An antibody Fv against the quinol monooxygenase YgiN

The starting design was an antibody Fv that lay across helices and neighbouring strands of its target, the quinol monooxygenase YgiN from Actinomycetes. Every structure and binding effect here was computed, and none was measured.

Target sequence: MQVMIRCKVKPDEVARNLELLETVYEELESVQPDGLRYATFQLEDKVTFVAFVEMEDGPGVLRPLEAFQRYRATLDERCDEPSVMTMLHEVGSYRFH

Starting design: VH: QVQLQQSGPRLVRPSQTLSLTCAISGDSITNPDFPWNWIRQSPSRGLEWLGYTIYLGSFYNDYAVSVKSRITVNPDTSRNQFTLQLNSVTPEDTALYYCARNKQFGPLKYWGQGTLVTVSS VL: QSALTQPASVSGSPGQSITISCTGTSSDVMKLTAVSWYQQHPDKAPKVLLYYVSIRISGVSSRFSGSKSGNTASLTISGLQAEDQADYHCSSPSPTEPFVFGGGTKLTVL

A model of the two together, with the target as the first chain:
Amino acid sequence: MQVMIRCKVKPDEVARNLELLETVYEELESVQPDGLRYATFQLEDKVTFVAFVEMEDGPGVLRPLEAFQRYRATLDERCDEPSVMTMLHEVGSYRFH
Amino acid sequence: QVQLQQSGPRLVRPSQTLSLTCAISGDSITNPDFPWNWIRQSPSRGLEWLGYTIYLGSFYNDYAVSVKSRITVNPDTSRNQFTLQLNSVTPEDTALYYCARNKQFGPLKYWGQGTLVTVSS
Amino acid sequence: QSALTQPASVSGSPGQSITISCTGTSSDVMKLTAVSWYQQHPDKAPKVLLYYVSIRISGVSSRFSGSKSGNTASLTISGLQAEDQADYHCSSPSPTEPFVFGGGTKLTVL
Repeated sequence: MQVMIRCKVKPDEVARNLELLETVYEELESVQPDGLRYATFQLEDKVTFVAFVEMEDGPGVLRPLEAFQRYRATLDERCDEPSVMTMLHEVGSYRFH
Repeated sequence: QVQLQQSGPRLVRPSQTLSLTCAISGDSITNPDFPWNWIRQSPSRGLEWLGYTIYLGSFYNDYAVSVKSRITVNPDTSRNQFTLQLNSVTPEDTALYYCARNKQFGPLKYWGQGTLVTVSS
Repeated sequence: QSALTQPASVSGSPGQSITISCTGTSSDVMKLTAVSWYQQHPDKAPKVLLYYVSIRISGVSSRFSGSKSGNTASLTISGLQAEDQADYHCSSPSPTEPFVFGGGTKLTVL
């Protein structure tokens, strides 16, 4: 399945959020979990973050990822607008495989 | 604002199926942010997570290893509720049963009122 | 049998501080990065007080605080009050389950 996660981070928490995300992607590169594709974008307003996640067998693949747990478990505390997950239906893709 | 209301029988005979219902108000069972859980509590084993259901384009279920062969969690979108079915019960399944909701990777913030189920002959 | 060990009981007098421990017994839960603490009064559902070791849920008194060191997480209650008499449960995820609970601690206020 494919999901989008959007949140709006408090301006004074943005640097912390980026630091935590850095550790998430270091963990992903080290562990290289199967059946997971994950990308995070910061919007031009500097405070809105959008992630796209594809999980072949549901969210269980994320559970053992400690840096991800640290990032995700505290995310809403750093936000003016808490995280919202939206289901995606792929209409097409080019080089996002 | 979000409320979980439990119902179901309080006495079940050994070898039968325990069946409990949790009705949701104030949010939708199809909200992908929130897993919907069953937990039980007994004096000998304390709190035990049993399983959840979550809507992520379809319903995904996950179950505790200790009950995985006997448990089913059934969502019902038309009634905005979910049920626990636990097959082949024994007196060791006597417990106070709760439904509860967490946000993904977060704590269990909303709980039903609890249903004491006794399994005996 | 729980992977999280709590003392069965703890007691204190009004105004004192007490600490309830939660110790991981396997390498997976010994990291304790996402420990939550629940308070449960008799005949009521558990109520989450803290999550992610030390973050208080909105509306929870600052008398409740959390910490961890090594494989042990701690709930500290300062300025102990009669209404703090309850059962306290820790919880942490494992690689296979989202909620592993400790055995619970009965707090008695003398």

Numbering is sequential along each chain; binder residues are marked heavy or light, and unmarked ones are the target's. Heavy P32 and heavy D33 sat on the strand around M85, heavy F105 nestled among helical residues, and the light chain ran alongside the stretch from R63 to E77.

Round 1 tried heavy Y52T+G57K. Heavy Y52 had only grazed P59 and R63, and heavy G57 had grazed M87. The pair seemed to leave predicted affinity lower and was dropped. The lysine reached M87 and hydrogen-bonded to the L88 backbone, but the threonine held nothing steadily and light Y52 lost A73. Either edit could have been responsible.

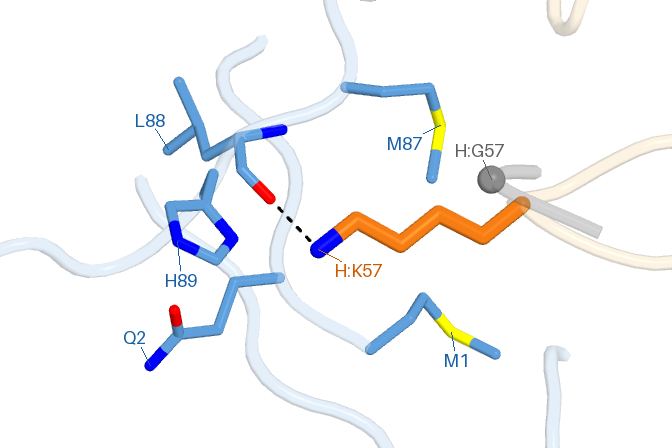
Heavy G57K near M1, M87 and L88, with the old residue gray, the new one orange and target residues blue. Only one of the repeated predictions is pictured each time, with dashes for its possible hydrogen bonds; a bond that most other predictions lack is treated as absent in the text.

Round 2 tested light Y51F+Y52R. Light Y51 had hydrogen-bonded to E77, while light Y52 lay against R70, A73 and T74. With both edits in place, the modelled binder fell far behind the working design, and no reliable pose emerged. An arginine beside R70 may have been repelled, though the two edits could not be separated.

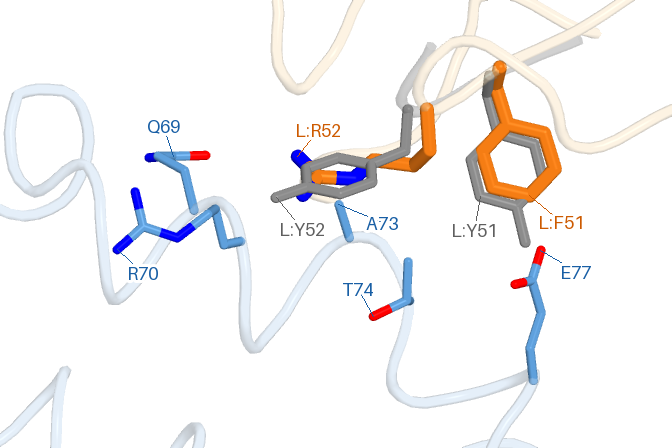
Light Y51F+Y52R with R70, A73, T74 and E77.

Round 3 combined heavy G57D + light K31I, replacing the glycine near M87 and a lysine salt-bridged to E66. The computed verdict was strongly destabilizing for binding. The Fv could not be placed with confidence, so the loss of the charge pair with E66 was only a plausible cause.

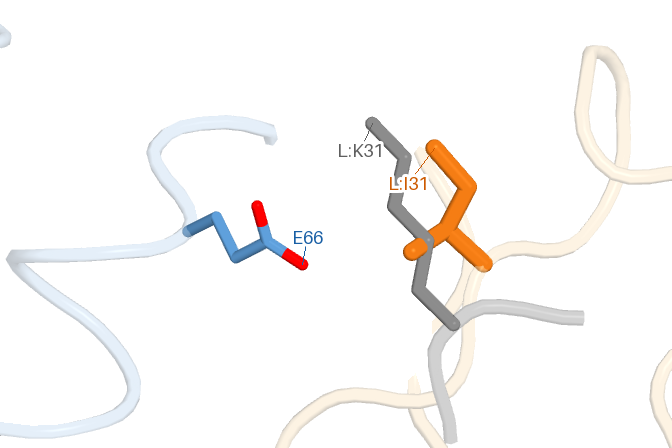
Light K31I beside E66.

Round 4 made heavy K103R. The lysine had formed a salt bridge with D76 and hydrogen bonds with S83, close to the positive R72. In silico, the edit lowered affinity, and the lysine stayed. Arginine made the same contacts, so they did not explain the drop.

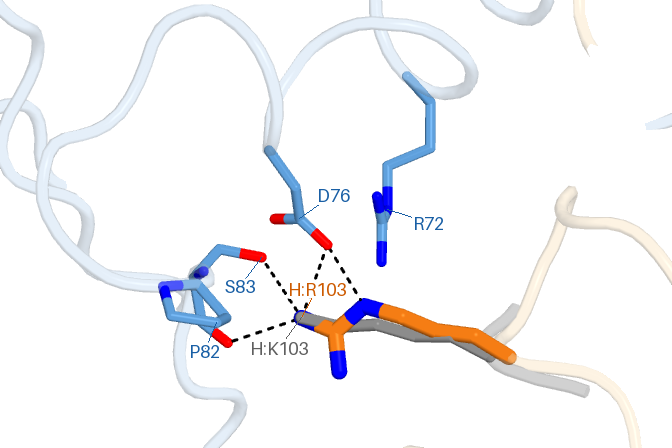
Heavy K103R among R72, D76, P82 and S83.

Round 5 tried heavy Y60F, where the tyrosine had rested on M1 and G58. A binder carrying it was expected to hold its affinity steady, and the edit was not kept. Phenylalanine retained both partners and added D57, suggesting that the hydroxyl mattered little.

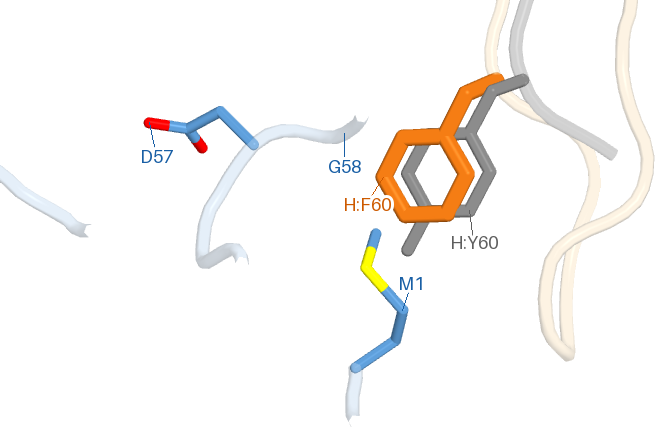
Heavy Y60F with M1, D57 and G58.

Round 6 paired that edit with another, heavy Y60F + light T96D; the threonine had just brushed R63. This seemed to leave predicted affinity where it was, so the working design stood. The ring touched M1 and D57, and R63 gained hydrogen bonds from the backbones of light D96 and light P95, but heavy F105 lost Q69. Gains and losses may have cancelled.

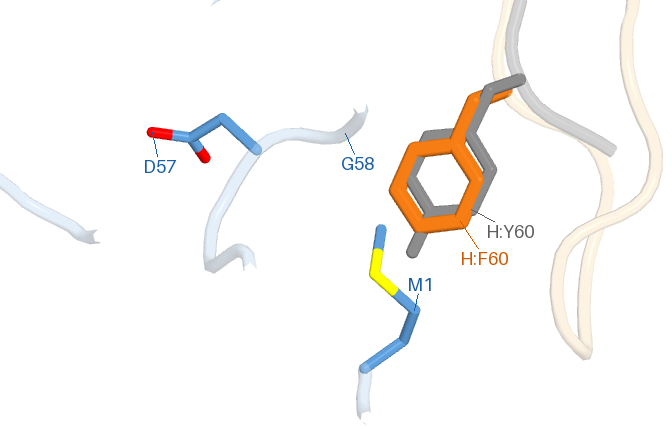
Heavy Y60F, one edit of the pair, beside M1, D57 and G58.

Round 7 made heavy I54L, at a CDR-H2 residue with no lasting target contact. With leucine in place, the modelled binder outbound the working design and replaced it. The leucine settled against P59, and light T33 met E66. Moving the side chain's branch outward probably let it reach the nonpolar proline ring.

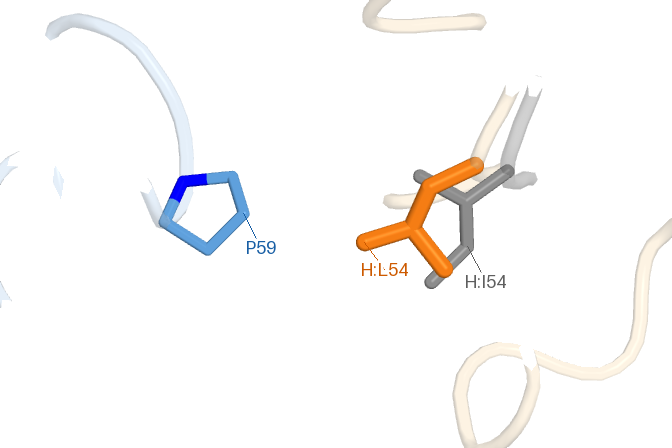
Heavy I54L beside P59.

Round 8 tested heavy Y55L+F105M. Heavy Y55 had no regular partner, whereas heavy F105 lay against L62, F68 and R72. The pair was computed to destabilize binding and was set aside. The leucine also found no partner; methionine reached Q69 and A73 but gave up L62. A flexible chain may have filled this site less well than a ring, although neither edit was tested alone.

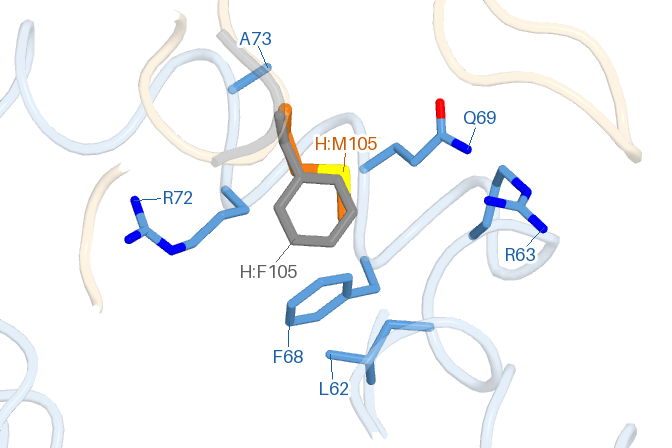
Heavy F105M among L62, F68, Q69, R72 and A73.

Round 9 made heavy G57Y alone, at the glycine skimming M87. In silico, affinity went down, and glycine remained. Yet the tyrosine touched M1, Q2, M87 and L88 and hydrogen-bonded to the target backbone. Added contacts were evidently not enough; perhaps the loop needed a backbone shape that glycine adopts most easily.

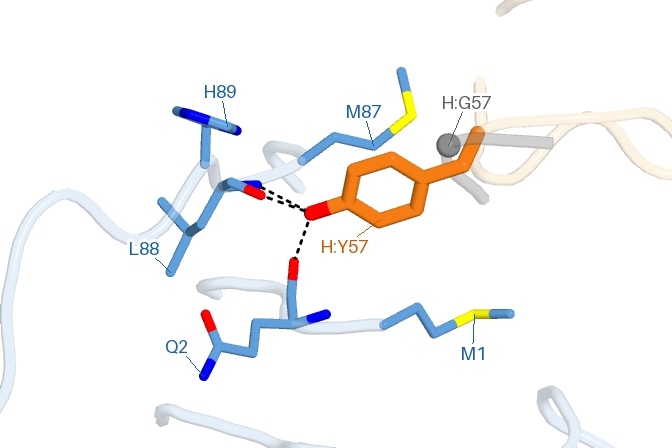
Heavy G57Y with M1, Q2, M87 and L88.

Round 10 combined heavy L56K + light Y52W. The leucine had sat among M1, P59 and M87, and the tyrosine had covered R70, A73 and T74, hydrogen-bonding to R70. A binder carrying both was predicted to lose a great deal of affinity, and it had no trustworthy pose. A charge in a greasy patch, or an oversized ring on the helix, could each have been to blame.

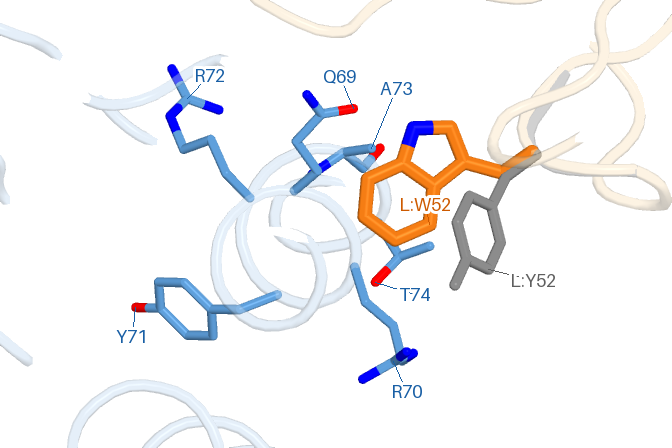
Light Y52W laid onto the earlier design's pose, near R70, A73 and T74.

Round 11 tried light T33D+P95K. The threonine had leaned on E66, and the proline had faintly touched R63. The pair seemed to leave predicted affinity higher and was carried forward. The aspartate only brushed R70, and the lysine R63. Elsewhere, heavy Y60 took over P59 from heavy L54, heavy F105 gained A73, and heavy K103 was no longer close to the like charge of R72. The benefit may have come from this resettling of the interface.

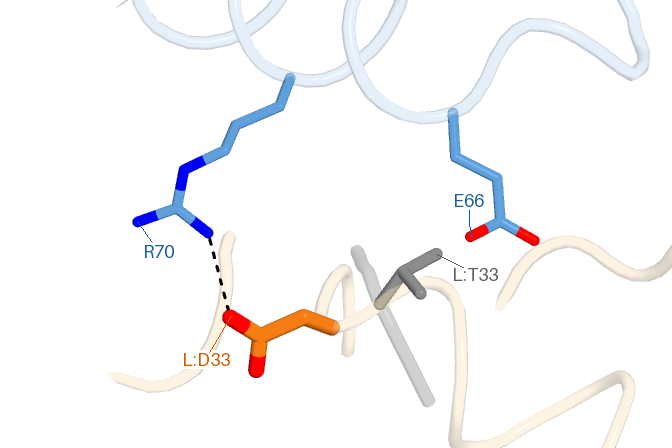
Light T33D with E66 and R70.

Round 12 made light A34G+S94N, at two positions without steady target contact. With these in place, the binder was predicted to outbind the working design, and both were kept. Neither new residue engaged the target, so the contacts offered no explanation; an effect on loop shape was possible.

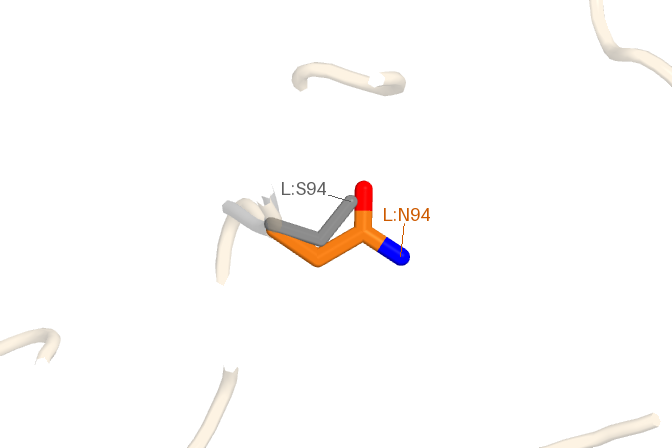
Light S94N, with no target residue near enough to draw.

Round 13 tested light K31N, at a lysine that by then only grazed E66. The computed verdict was neutral for binding, and lysine stayed. Asparagine hydrogen-bonded to E66, suggesting that a neutral donor could serve about as well as a charge.

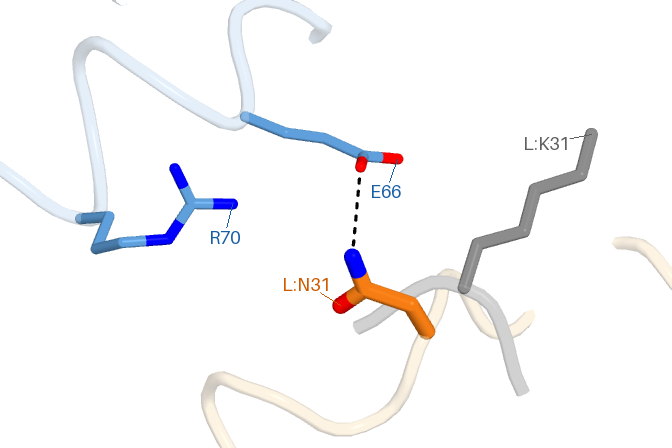
Light K31N near E66 and R70.

Round 14 tried heavy G57W+Y60I. The glycine still skimmed M87, and the tyrosine spanned M1, G58 and P59. In silico, affinity fell sharply, and the pair was discarded. Tryptophan reached M87, L88 and H89, but isoleucine held only M1, and heavy L56 lost P59 and M87. The bulky newcomer, the missing ring at heavy 60, or both probably disturbed the seating of CDR-H2.

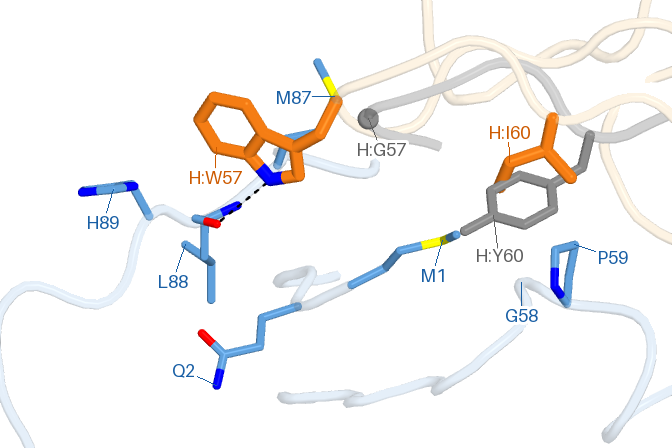
Heavy G57W+Y60I with M1, G58, P59, M87, L88 and H89.

Round 15 made light Y51I, at the framework tyrosine that touched and hydrogen-bonded to E77. A binder carrying it was expected to gain affinity, and it became the working design. Isoleucine lay against T74, while E77 gained a salt bridge with heavy K109 and a hydrogen bond from the light S58 backbone. The smaller side chain likely made room for these partners, outweighing the loss of contact between heavy L56 and M87.

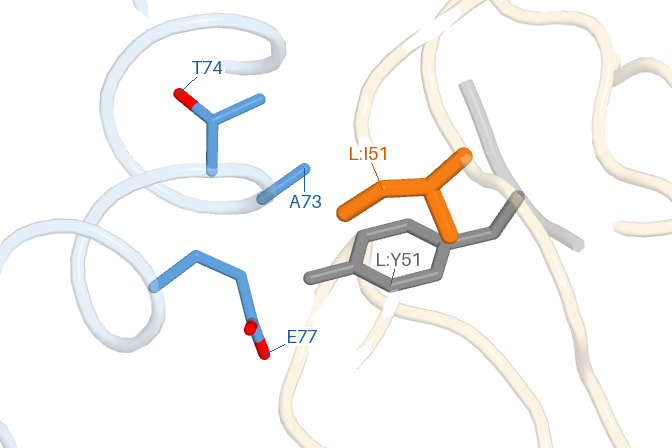
Light Y51I with A73, T74 and E77.

That design was the best overall, with predicted binding far better than the start's. It carried heavy I54L and light T33D+A34G+Y51I+S94N+P95K.

Final design: VH: QVQLQQSGPRLVRPSQTLSLTCAISGDSITNPDFPWNWIRQSPSRGLEWLGYTLYLGSFYNDYAVSVKSRITVNPDTSRNQFTLQLNSVTPEDTALYYCARNKQFGPLKYWGQGTLVTVSS VL: QSALTQPASVSGSPGQSITISCTGTSSDVMKLDGVSWYQQHPDKAPKVLLIYVSIRISGVSSRFSGSKSGNTASLTISGLQAEDQADYHCSSPNKTEPFVFGGGTKLTVL

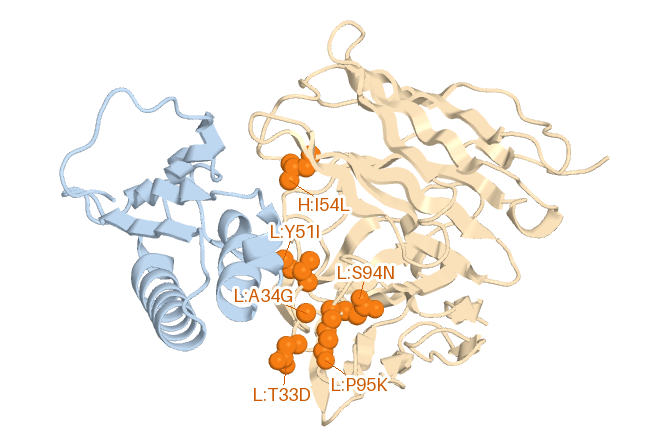
The whole final complex, with the target pale blue, the binder pale orange and side chains that differ from the start as orange spheres.

So what did this target want? The predictions favored nonpolar cover around M1 and P59, with leucines at heavy 54 and 56 and an aromatic ring at heavy 60. Along the helices they favored keeping heavy F105 and light Y52, with isoleucine rather than tyrosine at light 51. Heavy P32 and heavy D33 held the strand at M85. Opposite charges completed the interface: heavy D62 with R63, heavy K103 with D76, heavy K109 with E77, and light K31 with E66, where asparagine also served. Light T33D+P95K and light A34G+S94N were favored as pairs, apparently for indirect reasons.

The predictions argued against arginine at heavy 103 and against replacing heavy G57, since every variant that did so fared worse, even with more contacts. Less certainly, because these edits came in pairs, they also disfavored a charge at heavy 56, isoleucine at light 31, arginine or tryptophan at light 52, and giving up the rings at heavy 60 and 105.